Researcher: The target is the SAV-6107-like HEPN domain-containing protein from Lawsonella: MTPNQAKSSAEYFYSRAAAEDPRESIRCSYLAAVKGAGIVLAVHPRIAKTRPLTRDVWTLLGRLSAEWEEDIVYFRQLATLRRDIEMGLSVAVSAEMANEVFRRVGRFLDRIDATNEDIQAA

The starting antibody Fv, numbered sequentially along each chain, is: VH: QVQLVQSGAEVKKPGSSVKVSCKASGYTGTNYVISWVRQAPGQGLEWIGGIVIEDGTTNYNAKFQGRVTITVDKSTTTAYMELSSLRSEDTAVYFCARAKRGFIGYRRAVWGQGTTVTVSS VL: DIQMTQSPSSLSASVGDRVTITCKASQSVNVYLAWYQQKPGKAPKFLIYAALLLASGVPDRFSGSGSGTDFTLTISSLQPEDFATYFCQQSRGNTLTFGQGTKLEIK

A model of the two together, with the target as the first chain:
Amino acid sequence: MTPNQAKSSAEYFYSRAAAEDPRESIRCSYLAAVKGAGIVLAVHPRIAKTRPLTRDVWTLLGRLSAEWEEDIVYFRQLATLRRDIEMGLSVAVSAEMANEVFRRVGRFLDRIDATNEDIQAA
Amino acid sequence: QVQLVQSGAEVKKPGSSVKVSCKASGYTGTNYVISWVRQAPGQGLEWIGGIVIEDGTTNYNAKFQGRVTITVDKSTTTAYMELSSLRSEDTAVYFCARAKRGFIGYRRAVWGQGTTVTVSS
Amino acid sequence: DIQMTQSPSSLSASVGDRVTITCKASQSVNVYLAWYQQKPGKAPKFLIYAALLLASGVPDRFSGSGSGTDFTLTISSLQPEDFATYFCQQSRGNTLTFGQGTKLEIK
Repeated sequence: MTPNQAKSSAEYFYSRAAAEDPRESIRCSYLAAVKGAGIVLAVHPRIAKTRPLTRDVWTLLGRLSAEWEEDIVYFRQLATLRRDIEMGLSVAVSAEMANEVFRRVGRFLDRIDATNEDIQAA
Repeated sequence: QVQLVQSGAEVKKPGSSVKVSCKASGYTGTNYVISWVRQAPGQGLEWIGGIVIEDGTTNYNAKFQGRVTITVDKSTTTAYMELSSLRSEDTAVYFCARAKRGFIGYRRAVWGQGTTVTVSS
Repeated sequence: DIQMTQSPSSLSASVGDRVTITCKASQSVNVYLAWYQQKPGKAPKFLIYAALLLASGVPDRFSGSGSGTDFTLTISSLQPEDFATYFCQQSRGNTLTFGQGTKLEIK
């Protein structure tokens, strides 16, 4: 997957997150974040050329740079919430909760967009 | 950190043209757009058009199509807006704004100080 | 063309008040909605993008909500520096339109 294809995928899920009910919004927001992490990994030569021992984007992103540490902590917690929702657990998901997730993912994507600008990988 | 500096005020007669400049100081990377927005006295904001800095692609508000030309000189990081066949209704403050076309629409907007254009007979 | 209609056109409020300004689009703009603050004689200042996200340096008393056609800007506790005119702006596709503005005045 090229950086431009990954960017389009992240944008697709992020725009969908805005239009969905709270549970689907969280799912789409998380997928947008995963695609965003994929952009960072795809442009890094060591990751792009290697066979990773894991497909966990958060583990791979952490190996790449400590700058993503706060993002990784947040998104691992979100992954747990998303999994609980998908398993049918009785987790209340409000519009406010979904909006907070949406904002947090937006800031993450914005940081990735700034990082791509520095690398000039357009 | 980016600053947009616009050319000075202009007084014009009806039927003439005006060309306003907008110089970006600092780095302007890929996927940035320069937009031109005007504000008549006591009125709201009106989008005129914009240009993608990297490739020169333009988009115009249909109201101004045929009277406006927006250009960019990448070597000087300066955008220009030329409005022709001026009328008194074109009296306004003209702003340039730079924004990033990112994943989720336009962001990181920075505005110039504005250029007052007065059209009077 | 997508038309943007703000409500109210003007609003009087006191320091400390919670205020809400709305913006309605004639057709869906998804989340491609921004909010700007403008003080007299100054260029607009970017507040909110993607309907919900605070621009850099904007105090967290400002918040945005909505998607599709109905959007809200909220200021949770007005400060003296918040008295200004507020504009929404859609950016779906390559065309932009602004709402007519909401003037927020001191009561």

Modeller: All structures and effects on binding described here are computed predictions, not measurements.

Researcher: The first step mutates heavy-chain arginine 107 to lysine, in CDR-H3. Is that affinity-enhancing, affinity-reducing or neutral?

Modeller: Affinity-enhancing, by prediction, so it becomes the template for further mutations. Lysine keeps arginine's salt bridges to target Asp110 and Asp113, though it no longer packs against Asp110. Light-chain Leu53 also gains contact with target Phe102. These small differences don't clearly explain the gain.

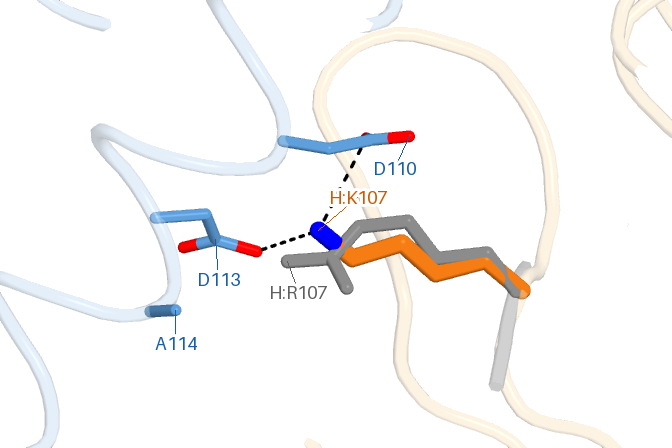
Heavy-chain arginine 107 (gray) to lysine (orange), with target Asp110, Asp113 and Ala114 in blue. Each close-up shows one of several predicted models, with close polar atoms joined by dashes; the text counts only contacts that most of the models share.

Researcher: Does changing heavy-chain lysine 100 to arginine, with heavy-chain isoleucine 104 to valine, reduce binding?

Modeller: No, predicted binding increases, and both CDR-H3 mutations join the template. Lysine lies against target Asp113 and Glu117 but forms a salt bridge only with Glu117. Arginine, with its broader charged group, bridges both. Valine keeps isoleucine's contact with target Tyr14 and gives up Ser15. The added bridge plausibly helps, but neither mutation is tested alone.

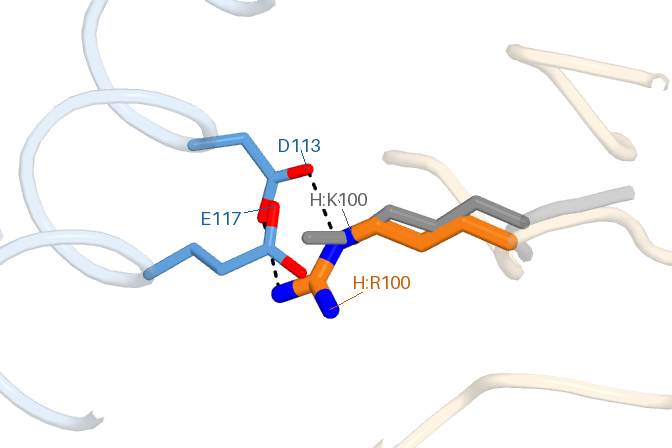
Heavy-chain lysine 100 to arginine, with target Asp113 and Glu117.

Researcher: Imagine the template with only heavy-chain phenylalanine 103 changed to leucine. How would its affinity compare?

Modeller: Predicted affinity is lower. In CDR-H3, phenylalanine rests on a largely nonpolar patch formed by target Ala10, Ile39 and Leu109, along with Lys7 and Asp113. Leucine trades Ala10 for Glu11 and adds a backbone hydrogen bond to Asp113. However, heavy-chain Arg100 loses its salt bridge to Asp113, and light-chain hydrogen bonds to target Glu11 and Ser15 disappear. The ring probably fills this patch better.

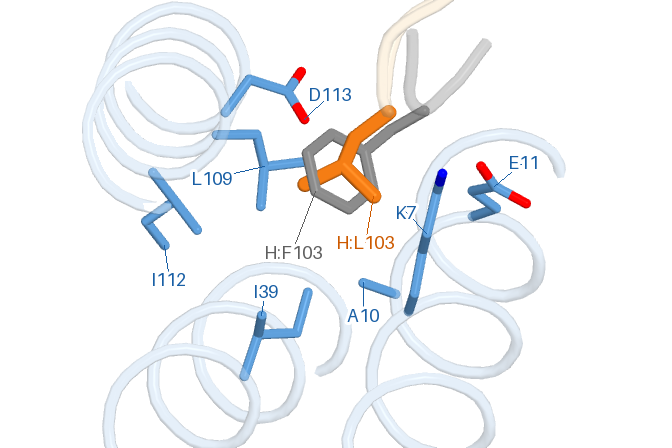
Heavy-chain phenylalanine 103 to leucine, with target Lys7, Ala10, Glu11, Ile39, Leu109, Ile112 and Asp113.

Researcher: Up, down or flat: binding after heavy-chain phenylalanine 103 to isoleucine?

Modeller: Down, as modelled. Isoleucine also reaches target Glu11 and bonds to Asp113 through its backbone, but it loses Ile39. Light-chain Tyr32 again loses its hydrogen bond to target Glu11. Being hydrophobic seems insufficient without the ring's size and shape.

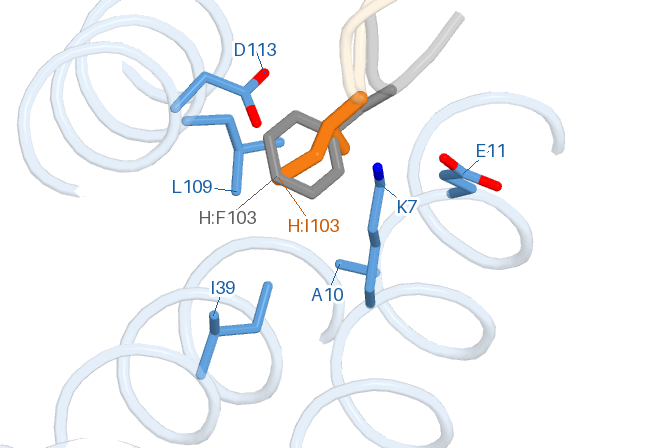
Heavy-chain phenylalanine 103 to isoleucine, with target Lys7, Ala10, Glu11, Ile39, Leu109 and Asp113.

Researcher: Sort heavy-chain phenylalanine 103 to histidine: stronger binder, weaker binder or no change?

Modeller: A far weaker binder is predicted. Histidine holds none of phenylalanine's contacts consistently, the antibody shifts on the target, and light-chain Tyr32 loses the same hydrogen bond. A smaller, polar ring is probably a poor match for the nonpolar patch. The template keeps phenylalanine.

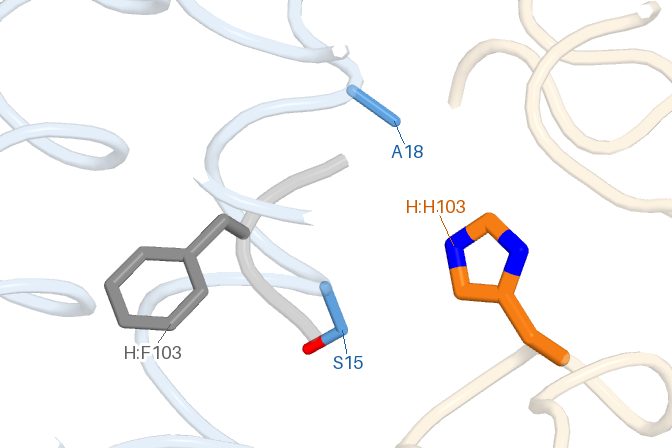
Heavy-chain phenylalanine 103 to histidine, with the old binder overlaid on the new pose, near target Ser15 and Ala18.

Researcher: Classify light-chain tyrosine 49 to aspartate as affinity-enhancing, affinity-reducing or neutral.

Modeller: Strongly affinity-reducing in the prediction. This framework tyrosine leans on target Asp110 and hydrogen-bonds to it, whereas aspartate makes no lasting contact. Target Asp113 also switches its salt bridge from heavy-chain Lys107 to heavy-chain Arg108. Aspartate is likely both too short and repelled by the acidic surface.

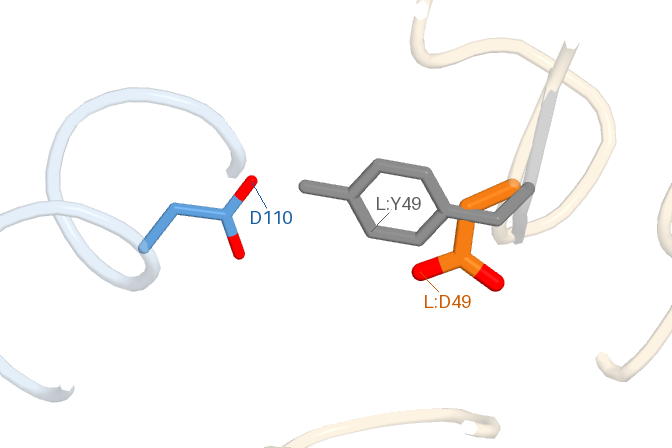
Light-chain tyrosine 49 to aspartate, with target Asp110.

Researcher: Does heavy-chain arginine 108 to histidine reduce binding?

Modeller: Yes, it reduces predicted binding. This CDR-H3 arginine forms a salt bridge with target Glu117, which the shorter, mostly uncharged histidine fails to replace. Heavy-chain Tyr27 loses its packing on Glu117, heavy-chain Tyr32 its hydrogen bond there, and heavy-chain Arg100 its bridge to target Asp113. Arginine may therefore steady the surrounding network.

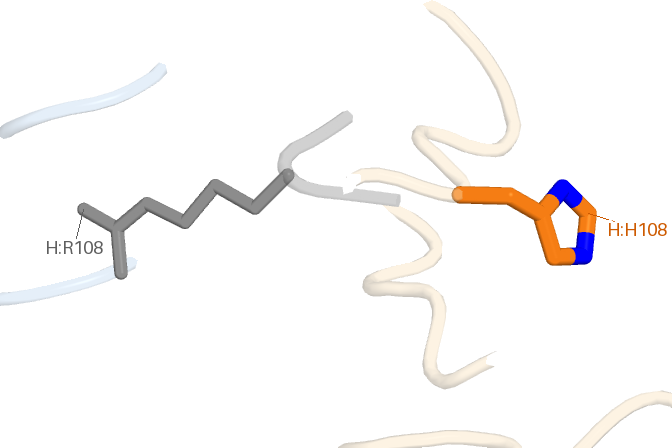
Heavy-chain arginine 108 to histidine, with the old binder overlaid on the new pose and no target residue near enough to draw.

Researcher: Suppose the template takes heavy-chain arginine 100 to leucine and heavy-chain arginine 108 to serine. How would affinity compare?

Modeller: It is expected to be lower. Neither replacement keeps hold of the target, so position 100 loses its salt bridges to target Asp113 and Glu117, and position 108 its bridge to Glu117. Heavy-chain Lys107 also stops bridging to Asp113. Removing positive charge opposite an acidic helix is the likely cause, though each mutation's share is unknown.

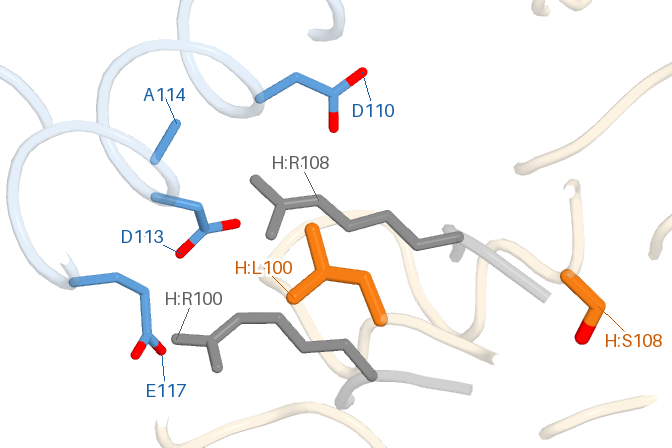
Heavy-chain arginine 100 to leucine and arginine 108 to serine, with target Asp110, Asp113, Ala114 and Glu117.

Researcher: Heavy-chain lysine 107 to aspartate, plus light-chain asparagine 30 to serine: is binding up, down or flat?

Modeller: Far down, by prediction. In the template, the lysine bridges target Asp110 and Asp113, while the CDR-L1 asparagine hydrogen-bonds to the backbone of target Ser15. The variant cannot be placed reliably on the target, so its contacts are unknown. Repulsion between aspartates is plausible, but the serine may contribute too.

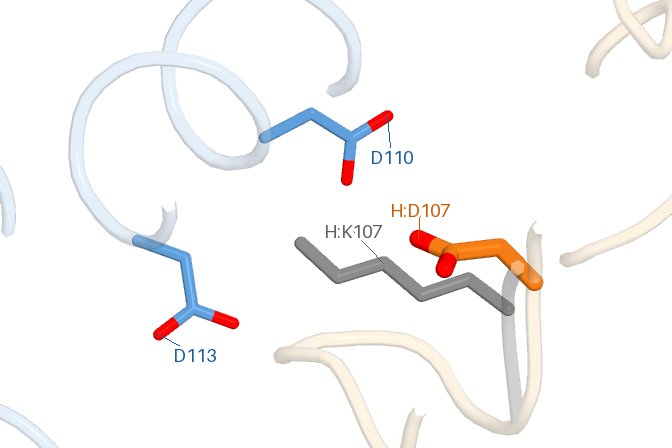
Heavy-chain lysine 107 to aspartate, with target Asp110 and Asp113.

Researcher: Where does heavy-chain lysine 107 to arginine, with light-chain tyrosine 32 to proline, belong: stronger, weaker or no change?

Modeller: Much weaker, as computed. Arginine preserves the bridges to target Asp110 and Asp113, but proline, in CDR-L1, cannot supply tyrosine's hydrogen bond to target Glu11. Light-chain Asn30 also loses its hydrogen bond, and heavy-chain Arg108 its salt bridge. Proline may distort the loop, although this step also undoes the earlier favorable mutation to lysine.

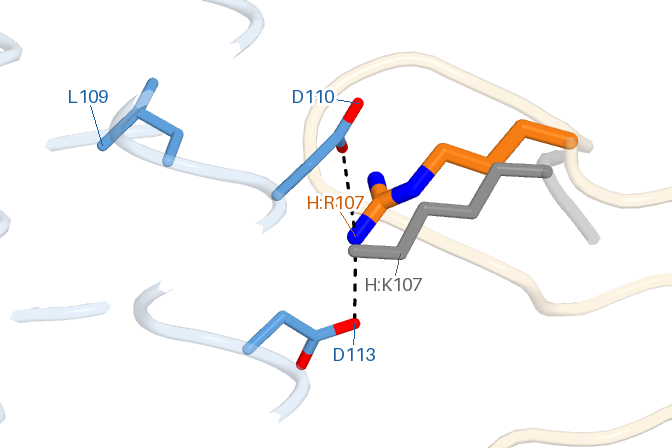
Heavy-chain lysine 107 to arginine, with target Leu109, Asp110 and Asp113.

Researcher: Is heavy-chain tyrosine 32 to asparagine affinity-enhancing, affinity-reducing or neutral?

Modeller: Affinity-reducing, in the model. This CDR-H1 tyrosine both packs against target Glu117 and hydrogen-bonds to it. Asparagine maintains neither contact, and heavy-chain Tyr27 comes away from Glu117 too. Asparagine can donate hydrogen bonds, but probably lacks the reach here.

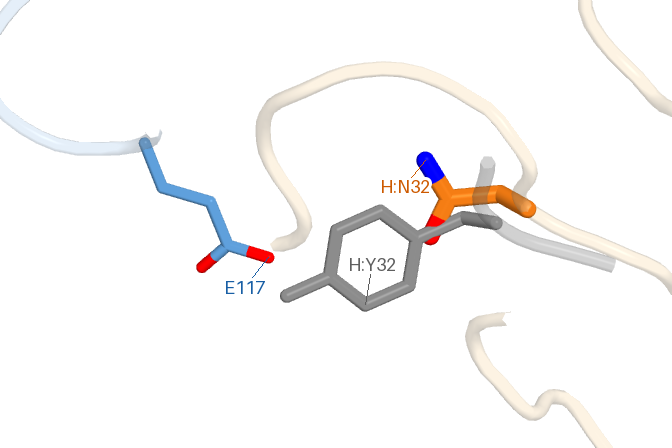
Heavy-chain tyrosine 32 to asparagine, with target Glu117.

Researcher: Imagine a version differing from the template only by light-chain leucine 52 to glutamate. How does its affinity compare?

Modeller: Predicted affinity is far lower. This CDR-L2 leucine sits against target Asn99, Phe102 and Arg103. Glutamate gains a salt bridge to Arg103 but leaves the other two, and the light-chain hydrogen bonds to target Glu11 and Ser15 disappear. A charge pair apparently cannot make up for nonpolar packing on Phe102.

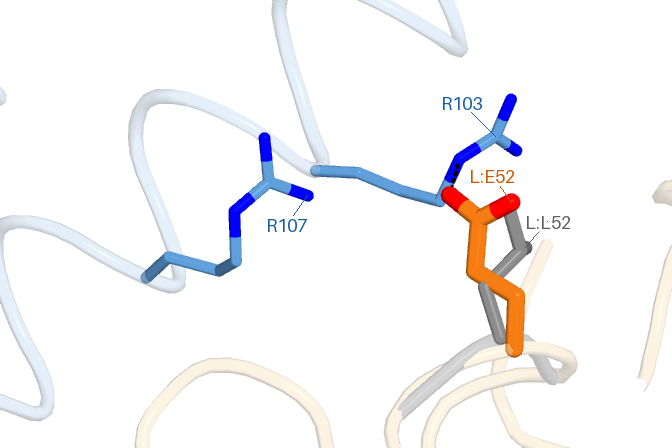
Light-chain leucine 52 to glutamate, with the old binder overlaid on the new pose, near target Arg103 and Arg107.

Researcher: Does heavy-chain arginine 100 to histidine, with heavy-chain arginine 101 to lysine, reduce binding?

Modeller: Yes, modelled binding falls, so the template stays unchanged. Histidine still touches target Asp113 and Glu117, but offers only a hydrogen bond to Glu117 in place of the salt bridges. Next door in CDR-H3, lysine loses arginine's bridge to target Glu11 and merely grazes Lys7. Either loss could matter.

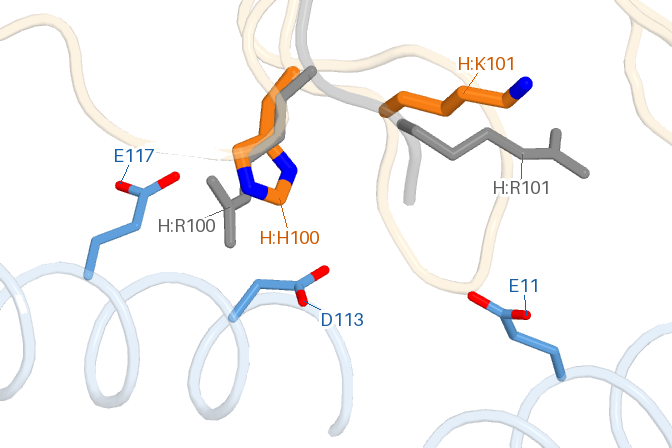
Heavy-chain arginine 100 to histidine and arginine 101 to lysine, with target Glu11, Asp113 and Glu117.

Researcher: Up, down or flat: binding after light-chain leucine 52 to phenylalanine?

Modeller: Up, by prediction, and the template takes it. Phenylalanine keeps target Phe102 and Arg103 while leaving Asn99. The antibody shifts: heavy-chain Thr30 gains a hydrogen bond to target Gln120, heavy-chain Lys107 gains one to the backbone of target Asp110, and heavy-chain Phe103 trades target Ala10 for Ile112. A flat ring may suit its aromatic and arginine neighbors, or the benefit may come from the repositioning.

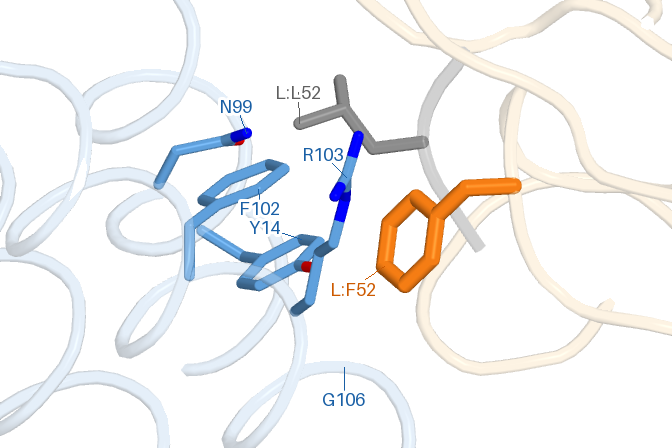
Light-chain leucine 52 to phenylalanine, with target Tyr14, Asn99, Phe102, Arg103 and Gly106.

Researcher: Sort heavy-chain phenylalanine 103 to valine, with light-chain valine 31 to proline: stronger, weaker or no change?

Modeller: A weaker binder is predicted, so neither is kept. The new valine retains target Leu109 and reaches Ala10 and Glu11, but loses Ile39 and Ile112. Proline, in CDR-L1, keeps target Phe102 and adds Tyr14. The pose moves, and heavy-chain Arg100 loses its bridge to target Asp113. This resembles the earlier replacements of that ring, though proline's effect cannot be separated.

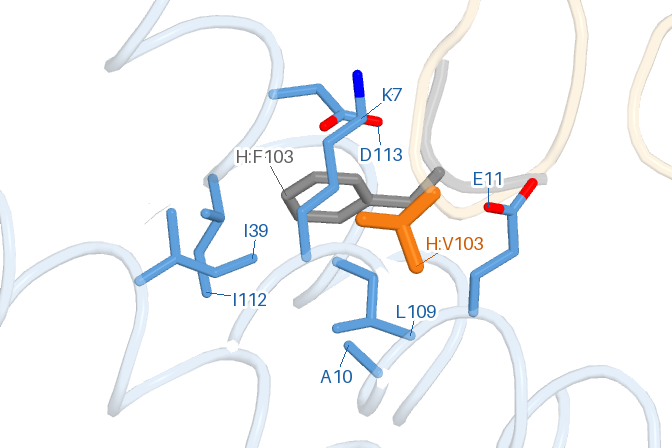
Heavy-chain phenylalanine 103 to valine, with target Lys7, Ala10, Glu11, Ile39, Leu109, Ile112 and Asp113.

Researcher: Which design is best overall?

Modeller: The one carrying heavy-chain Arg100, Val104 and Lys107 with light-chain Phe52. Its interface is confidently modelled, and it is predicted to bind far better than the start: VH: QVQLVQSGAEVKKPGSSVKVSCKASGYTGTNYVISWVRQAPGQGLEWIGGIVIEDGTTNYNAKFQGRVTITVDKSTTTAYMELSSLRSEDTAVYFCARARRGFVGYKRAVWGQGTTVTVSS VL: DIQMTQSPSSLSASVGDRVTITCKASQSVNVYLAWYQQKPGKAPKFLIYAAFLLASGVPDRFSGSGSGTDFTLTISSLQPEDFATYFCQQSRGNTLTFGQGTKLEIK

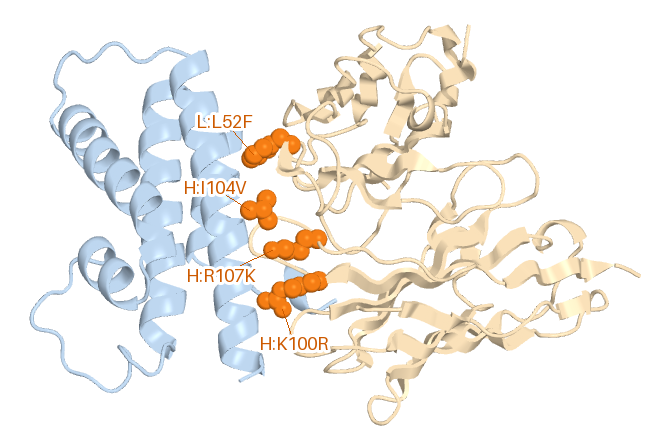
The final complex, with the target pale blue, the binder pale orange and side chains that differ from the start as orange spheres.

Researcher: What does this target want from a binder?

Modeller: The predictions favor long, positive side chains facing its acidic residues: heavy-chain Arg100, Lys107 and Arg108 along target Asp110, Asp113 and Glu117, and probably heavy-chain Arg101 at target Glu11. Tyrosines add hydrogen bonds to the same acids, with heavy-chain Tyr32 reaching Glu117, light-chain Tyr49 reaching Asp110 and light-chain Tyr32 reaching Glu11.

They also favor two nonpolar rings: heavy-chain Phe103 against target Ile39, Leu109 and Ile112, and light-chain Phe52 against target Phe102 and Arg103. They disfavor smaller or polar residues at those sites, even one that gains a salt bridge, as well as shortening the tyrosines, stripping positive charge from CDR-H3 or placing aspartate opposite target Asp110.